Mutational analysis of a helical minibinder against a Sarcocystidae protein

The target was a Sarcocystidae protein annotated as related to novel protein Zgc:66430, and the sequence used may represent a single domain.

Target sequence: MKRQQPDRNNSEAACQKQRRLEENPDVKGTGCCCSSEEAAALLQPHMQDLDGIQAELQKLEEECAKQQMVVQKEFDEKKKPVLVKRQEIIDKIPGFWCRCLRNHPQLAYLVEEDIPVLEHLKRIDLDDNIDEHGSYKIKFTFDEGAKAYMEPLVLEKHVQFHNDPCSEEVVSVTEITWKEGKSPVAAAEAKRAGDAEDDIDVVSFFEWFTKKPSEAAARLEVGEIIRREIWHAPVPYFLDEVADIDEDDDEELSDDEDEEDGSENANEGDGDEDDEGDE

The binding site was a largely acidic surface of helices and loops, interspersed with nonpolar side chains. The binder was an arginine-rich chain of 67 residues forming two helices.

Starting binder: RRRRRRRLLILYLSFRYPIKKAMKRRLYDYLKARGYSESSISRALRAIEDFYFAINNFVARLFRRRR

Co-folded model of the target and the binder:
């Protein structure tokens, strides 16, 4: 084998070899057409440099993420007084949060027994994205009327996420003590255990407020809905603006067999409701 | 009818929720094994969550018709 005078970095020999391979279209030795083993050999002299470049890119990406977190925390602080003002206005609107919850498309079908308790929900406080995993704390503050149903009147839950997406932990949750015969959780469990087949899927909102929610309650993902959708912009839910475009269908109700309970449903047979309009 | 719409939504979620969790688990394990950074993996998993909730919101509106 004839020894060529070594170049300082062996690049002329590699370059010459590459030119010869480019002149032969039916050749191995191009990164596009060669075997995986030949591709690895082409890469090997450059692996340390490419690894270094990748590390530099990752370092810049990490720095960008740190700067984004700094900016996010700064504006979270600026939002706090604005959210205080929002809650002061909400305090003037009876049943505000209860109405938002019952109008949410996914939460609207929770048990009716939740409504008597949720009507006393005065305040929701959210500490969202506490860490890089998206952990959060949520607090529900009820007015004194809720004493008829439960204690305490301030309910807190802390959900911790980890790198593993299936590793979620309830760090803490307020244990609710229900008055005798007043538990919507027990009512939902009794309905599921009963013979009525329509009740097998009944779930209470308050079943989520435990360390180990039932599978049915866990599937509703109450905390995610609140922090992703309701907390961010509650007014559309209060106004029930998620209805379809046919909101003003004709007055003739279709068959509504399941609406017998709500005394607030305006299908009471009062002959004349033309308080603003006439028929 | 309200009870029927509730049952349909709960049935829908009973299928979608486990599927989402399985997809996140598989995607996490796949990307981790290939040496992706935790930040890249986190973005991919967030995209799954965003898509999941967007579809759920749309479907739940179909089950809860307002008049």
């Amino acid at each position: 084998m004839k020894r060529q005078q070594p170049d300082r970095n062996n690049s002329e020999a590699a370059c010459q070899k590459q030119r010869r391979l480019e002149e032969n279209p039916d050749v191995k030795g191009t990164g596009c057409c060669c075997s995986s083993e030949e591709a690895a050999a082409l890469l090997q002299p450059h692996m340390q440099d490419l690894d270094g470049i990748q590390a530099e890119l990752q370092k810049l990406e990490e720095e960008c993420a740190k700067q984004q977190m700094v900016v996010q925390k700064e504006f979270d602080e600026k939002k706090k007084p604005v959210l205080v003002k929002r809650q002061e206005i909400i305090d003037k609107i009876p049943g505000f949060w209860c109405r938002c919850l019952r109008n949410h498309p996914q939460l609207a079908y929770l048990v009716e027994e939740d409504i008597p308790v949720l009507e006393h929900l005065k305040r929701i406080d959210l500490d969202d994205n506490i860490d890089e995993h998206g952990s959060y704390k949520i607090k529900f503050t009820f007015d004194e009327g809720a004493k008829a149903y439960m204690e305490p009147l301030v309910l807190e839950k802390h959900v911790q996420f980890h790198n593993d997406p299936c590793s979620e932990e309830v760090v803490s949750v307020t244990e609710i003590t229900w008055k005798e015969g007043k538990s919507p959780v027990a009512a939902a469990e009794a309905k599921r255990a009963g013979d009525a087949e329509d009740d097998i899927d009944v779930v209470s909102f308050f079943e989520w407020f435990t360390k180990k929610p039932s599978e049915a309650a866990a599937r509703l993902e109450v905390g995610e809905i609140i922090r992703r959708e309701i907390w961010h912009a509650p007014v559309p839910y209060f106004l029930d603006e998620v209805a379809d475009i046919d909101e003003d269908d004709d007055e003739e109700l279709s068959d509504d067999e399941d609406e017998e309970d709500g005394s607030e449903n305006a299908n009471e047979g009062d002959g004349d409701e033309d308080d603003e309009g006439d028929e | 009818r309200r009870r029927r719409r509730r049952r349909l939504l709960i049935l829908y979620l009973s299928f979608r929720y486990p599927i989402k969790k399985a997809m996140k688990r598989r995607l996490y394990d796949y990307l981790k094994a290939r040496g992706y950074s935790e930040s890249s993996i986190s973005r991919a998993l967030r995209a799954i969550e965003d898509f999941y909730f967007a579809i759920n919101n749309f479907v739940a509106r179909l089950f809860r018709r307002r008049r």

No binding measurements entered this work, and every structure and effect described was predicted. Each design was made from, and compared with, the best binder up to that point, termed the template.

1. When Y to E at position 17 and F to I at position 63 were introduced, predicted binding stayed about the same, and the template was kept. In the first helix, Y17 had rested against target R219 and E221. The glutamate still reached R219 but lay near the like charge of E221. A new salt bridge from binder R16 to target E221 may have compensated. Position 63 only grazed the target in either form.

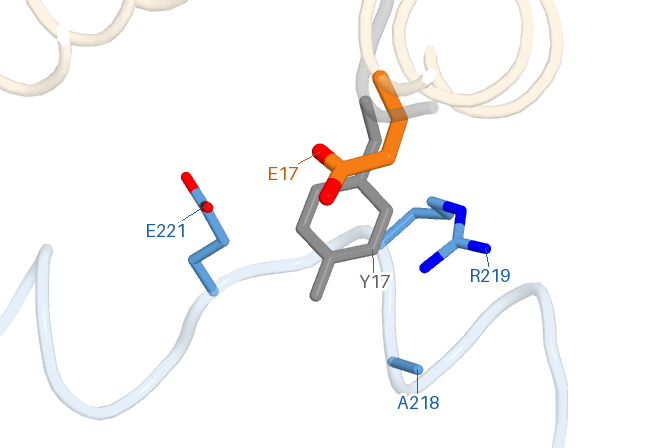
Y to E at position 17 is shown beside target A218, R219 and E221, with the old side chain gray, the new one orange and target residues blue. The close-ups each come from a single predicted structure, whose polar contacts are dashed; the text counts only contacts that most of the models share.

2. R to Y at position 1 with R to S at position 64 was predicted to be a large setback, leaving no reliable binding pose. R1 had lacked a stable partner, whereas R64, late in the second helix, had formed a salt bridge with target D240, hydrogen-bonded to the N103 backbone and lain against P105, A108 and Y109. Shortening that side chain was the likelier cause.

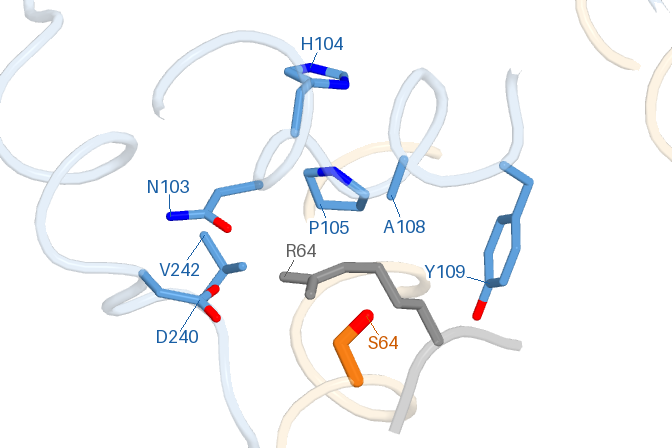
R to S at position 64 is overlaid on the template pose near target P105, Y109 and D240.

3. With F to K at position 53 and R to N at position 66, the binder was expected to engage far less readily, and it could not be placed with confidence. In the second helix, F53 had covered target E221, E224, I225 and R228, while R66 was peripheral. A charged lysine probably suited I225 and the neighbouring hydrocarbon stems poorly.

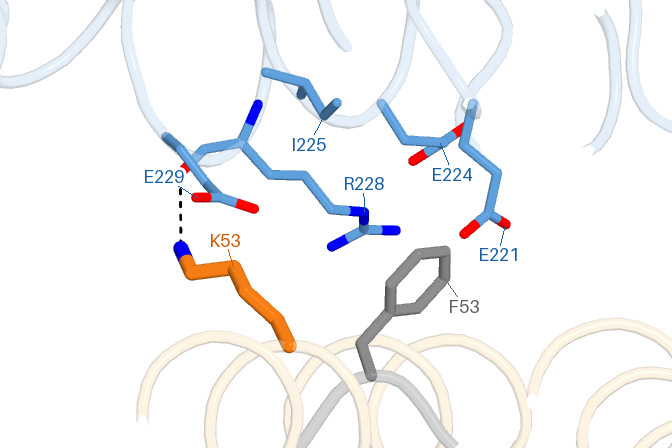
F to K at position 53 is shown with target E221, E224, I225 and R228.

4. K to N at position 20 and Y to F at position 28 were flagged for a large predicted affinity loss. Binder K20 had paired with target E221, and binder Y28 had leaned on target N163 and P165. No dependable pose emerged, and the loss of the charge could not be separated from that of the hydroxyl.

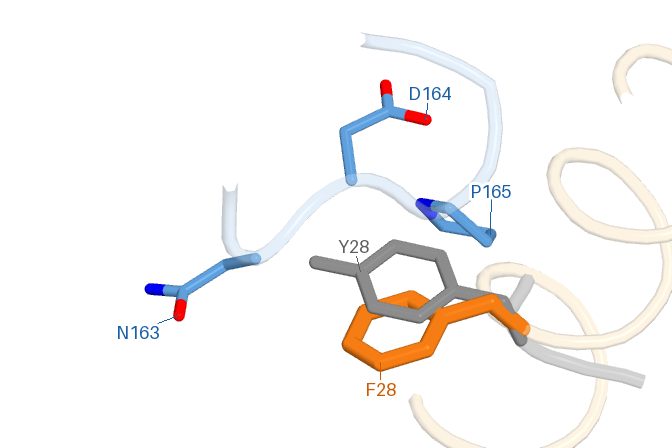
Y to F at position 28 is overlaid on the template pose beside target N163, D164 and P165.

5. R to K at position 1 and L to Y at position 9 made little difference to modelled binding and were not retained. K1 skimmed target D255, and Y9 only brushed target Q106 and Y109, where leucine had sat closely. New hydrogen bonds from elsewhere in the shifted binder to target Q106 and E61 may have offset the looser fit.

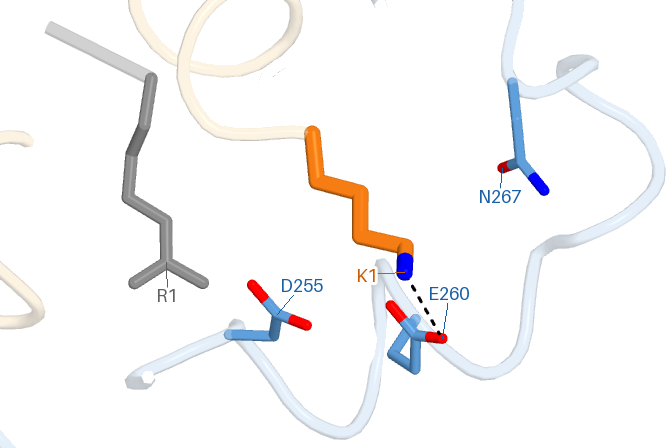
R to K at position 1 is shown near target D255, E260 and N267, with the template overlaid on the new pose.

6. Computationally, the binder carrying L to V at position 45, F to L at position 53 and R to K at position 64 bound far less favorably than the template, with no clear pose. Each mutation shrank an interface side chain, facing target P165, I225 and D240 respectively. Charge was conserved, suggesting that reach or shape mattered, but no single mutation could be blamed.

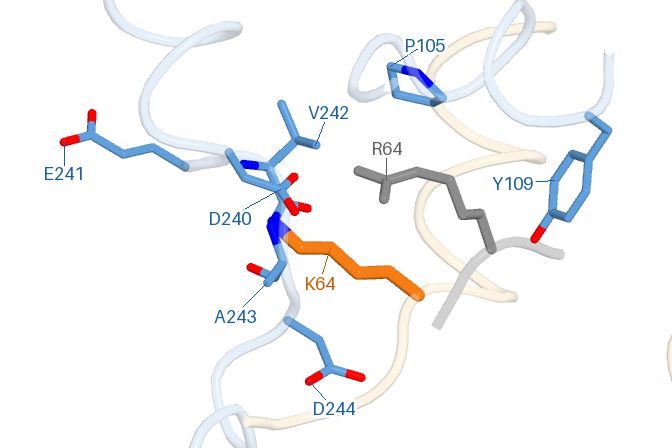
R to K at position 64 is overlaid on the template pose near target P105, Y109 and D240.

7. When R to F at position 6 was combined with F to K at position 53, predicted binding fell sharply and the pose became uncertain. Binder R6 had formed a salt bridge with target D201 and a hydrogen bond to the D198 backbone. A phenyl ring could supply neither, although K53, shared with design 3, might alone have explained the loss.

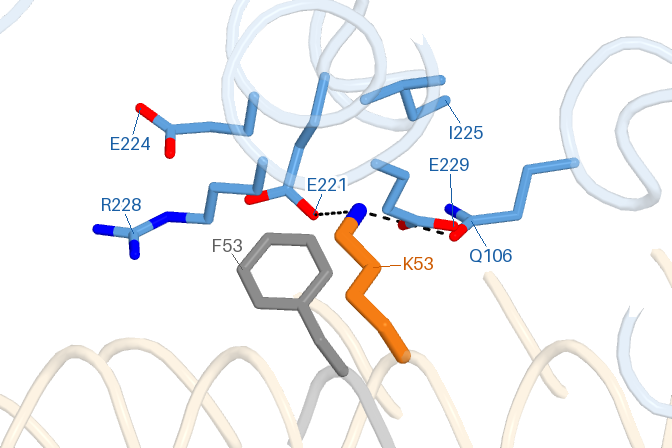
F to K at position 53 is shown with target Q106, E224, I225 and R228.

8. R to N at position 3, Y to G at position 28 and F to D at position 53 amounted to a major predicted setback, without a credible pose. Binder R3 had touched target D198. Glycine removed the ring beside target P165 and may have destabilized the first helix, while aspartate presumably faced repulsion from target E221 and E224.

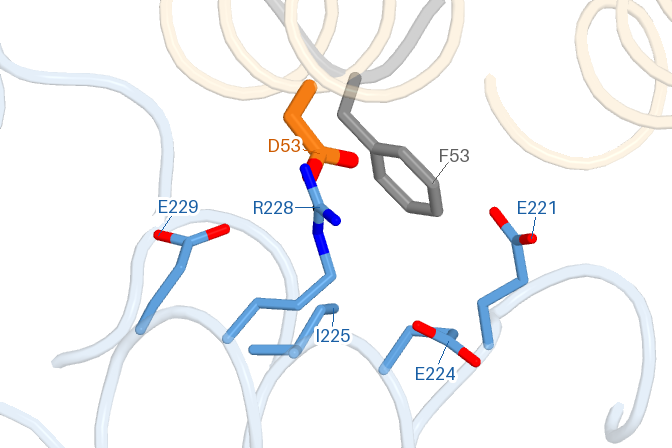
F to D at position 53 is shown with target E221, E224, I225 and R228.

9. With R to Y at position 7 and R to K at position 25, the binder was modelled as associating much less readily, and its placement was unresolved. These first-helix arginines had formed salt bridges with target D198 and D164, respectively. Tyrosine removed one charge and lysine shortened the reach of the other, either of which could have mattered.

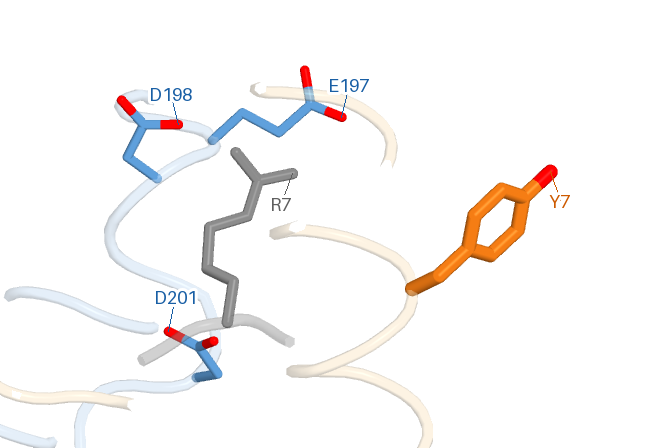
R to Y at position 7 is overlaid on the template pose beside target E197, D198 and D201.

10. For R to S at position 64 and R to Q at position 65, the prediction signalled a large affinity loss and gave no trustworthy pose. R65 had made no lasting contact, so, as in design 2, suspicion fell on the loss of binder R64 from around target P105 and D240.

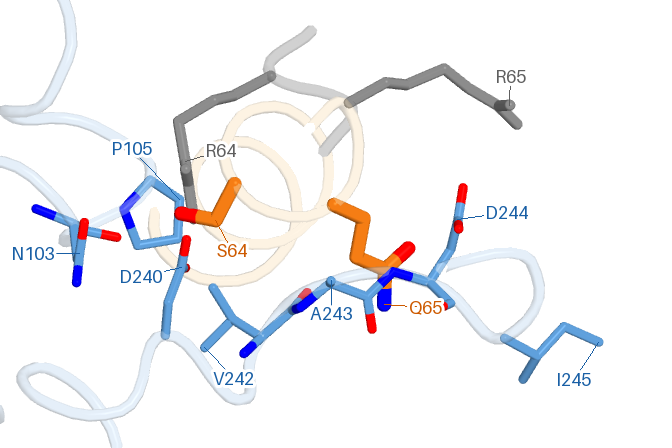
R to S at position 64 and R to Q at position 65 are overlaid on the template pose near target N103, P105 and D240.

11. S to G at position 39 and R to V at position 64 made predicted binding far weaker, again without a settled pose. S39 had had no consistent partner. Valine offered nonpolar surface but probably lacked the length and charge to replace arginine beside target D240.

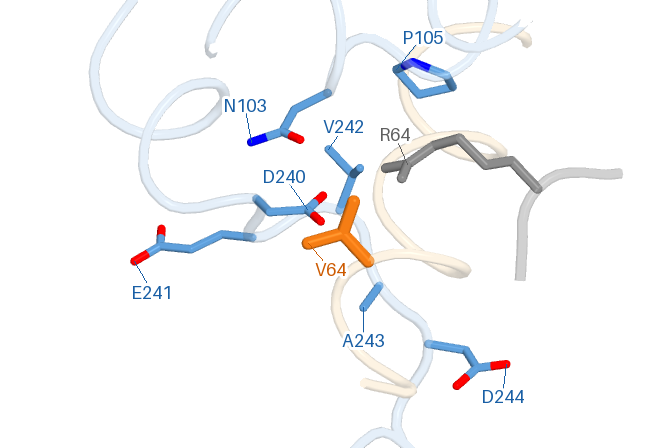
R to V at position 64 is overlaid on the template pose near target N103, P105 and D240.

12. Computationally, the binder carrying L to F at position 9 and I to L at position 10 bound more favorably, and it became the template. F9 preserved the contacts with target Q106 and Y109, while L10 kept target D201 and also reached L220. The pose shifted, pairing binder R7 with target D201 and binder N57 with target Q106. Better nonpolar packing along the first helix plausibly contributed, although neither mutation was tested alone.

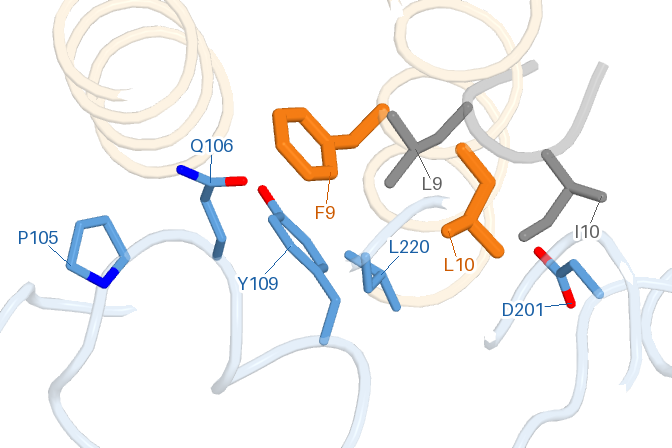
L to F at position 9 and I to L at position 10 are shown with target Q106, Y109, D201 and L220.

13. When R to S at position 1, Y to F at position 36 and R to P at position 67 were introduced, predicted binding dropped steeply. All three lay outside the helices. In this template R1 had formed a salt bridge with target D250, which serine lost, and faint contacts at positions 36 and 67 disappeared. The pose also moved, drawing binder F53 away from target E221 and I225, which may have compounded the loss of positive charge.

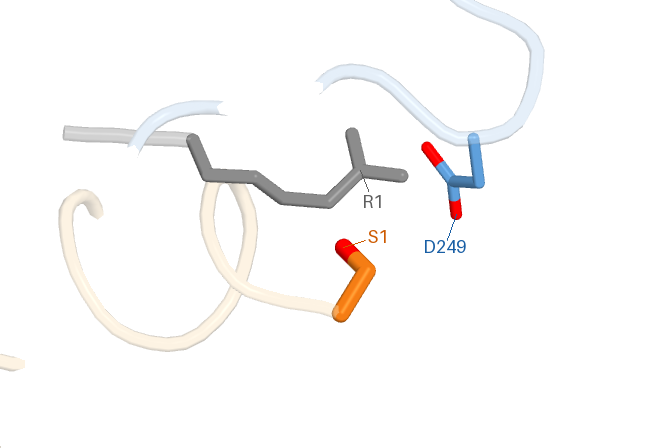
R to S at position 1 is shown near target D249, with the template overlaid on the new pose.

14. Y to H at position 17, Y to H at position 52 and R to S at position 67 were together a likely setback for modelled binding. The smaller H17 kept target R219 but lost E221, and positions 52 and 67 gave up their marginal contacts. Binder F53 also left target E221, so thinner packing there was a possible cause.

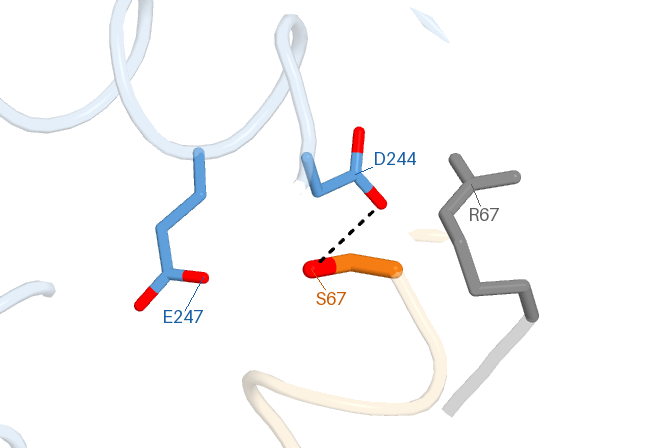
R to S at position 67 is shown near target D244 and E247, with the template overlaid on the new pose.

15. With Y to F at position 52, F to L at position 53 and R to P at position 67, the binder was expected to engage much as before, and the template stood. Positions 52 and 67 lost only glancing contacts. L53 settled against target R228 and E229, and binder F9 gained target L220. An aromatic ring at position 53 therefore seemed dispensable in this background.

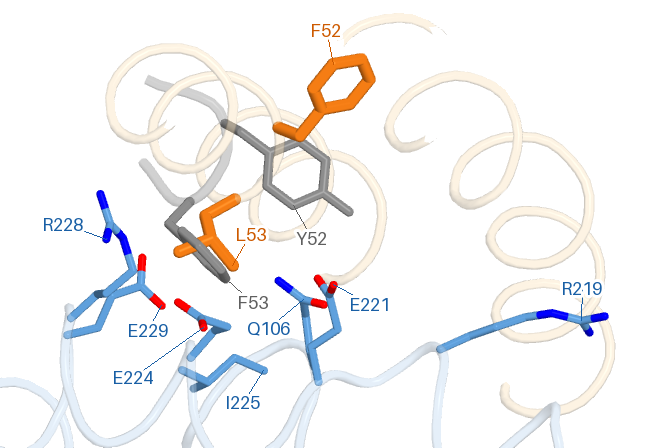
F to L at position 53 and Y to F at position 52 are shown with target R219, E221, R228 and E229.

16. E to Q at position 38 and S to A at position 39 were flagged for a predicted affinity gain and carried forward. At the start of the second helix, Q38 kept the contact with target N163 and added a hydrogen bond to it. Both new residues made backbone hydrogen bonds with target E62, whereas S39 had merely grazed target A65. Binder S37 also bonded to target E61. Removing a negative charge may have eased the approach to these glutamates.

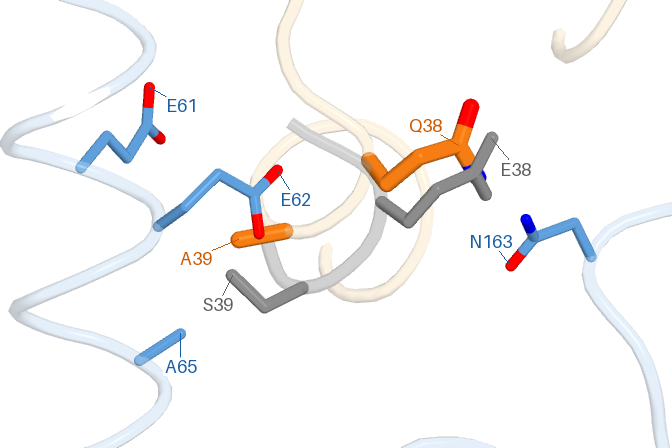
E to Q at position 38 and S to A at position 39 are shown with target E61, E62, A65 and N163.

17. R to E at position 46, F to L at position 53 and R to M at position 66 made predicted binding stronger, and all were retained. Position 46, previously unengaged, formed a salt bridge with target R228. L53 gave up the broad coverage of phenylalanine but kept target E224 and made a backbone hydrogen bond with Q106, while position 66 remained free. Because L53 had accompanied no gain in design 15, the charge reversal was a plausible but unproven explanation.

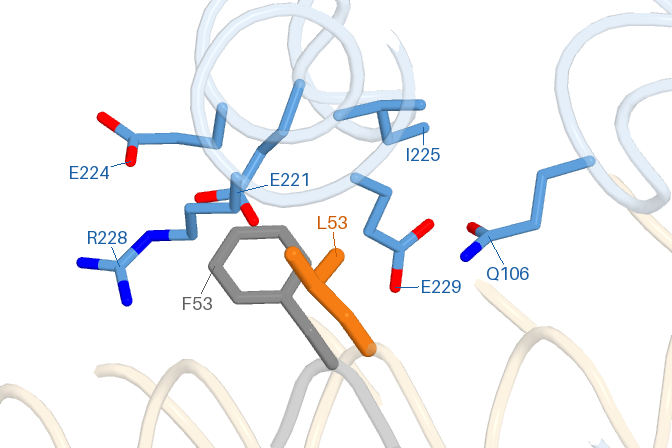
F to L at position 53 is shown with target Q106, E224, I225 and R228.

Design 17 was the best overall, combining the mutations of designs 12, 16 and 17. It was predicted to bind far better than the starting binder, through a confidently modelled interface.

Final binder: RRRRRRRLFLLYLSFRYPIKKAMKRRLYDYLKARGYSQASISRALEAIEDFYLAINNFVARLFRRMR

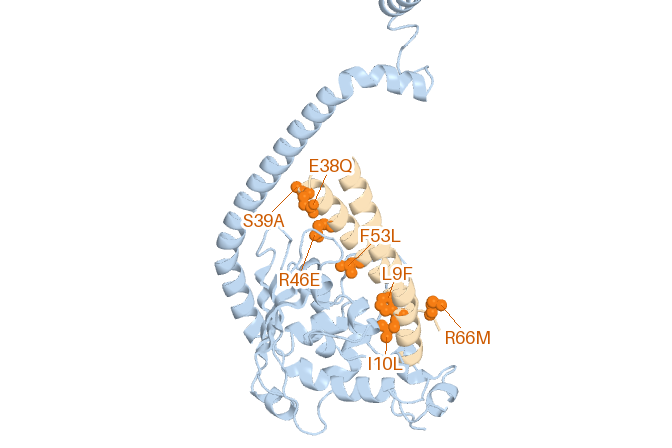
The final complex is shown with the target pale blue, the binder pale orange and side chains that differ from the start as orange spheres.

Overall, the predictions favored positive side chains facing the target's acids, with binder R2, R3, R6, R7, K20 and R25 finally paired with target E112, D199, E113, D198, E221 and D164, respectively. They also favored a nonpolar face of binder F9, L10 and L13 over target Q106, Y109 and L220, supported by binder Y17 on target R219 and E221 and by binder Y28 and L45 on target P165. Local charge matching accompanied gains, with a neutral amide at binder position 38 near target E62 and N163, and an acid at position 46 opposite target R228.

Binder position 53 accepted phenylalanine or, in later templates, leucine, whereas designs with a charge there fared badly. So did every design replacing R64, although its salt bridge was absent from the final model. With the caveat that no mutation was tested singly, the predictions favored keeping position 53 nonpolar, and disfavored stripping away the basic side chains that reached the target.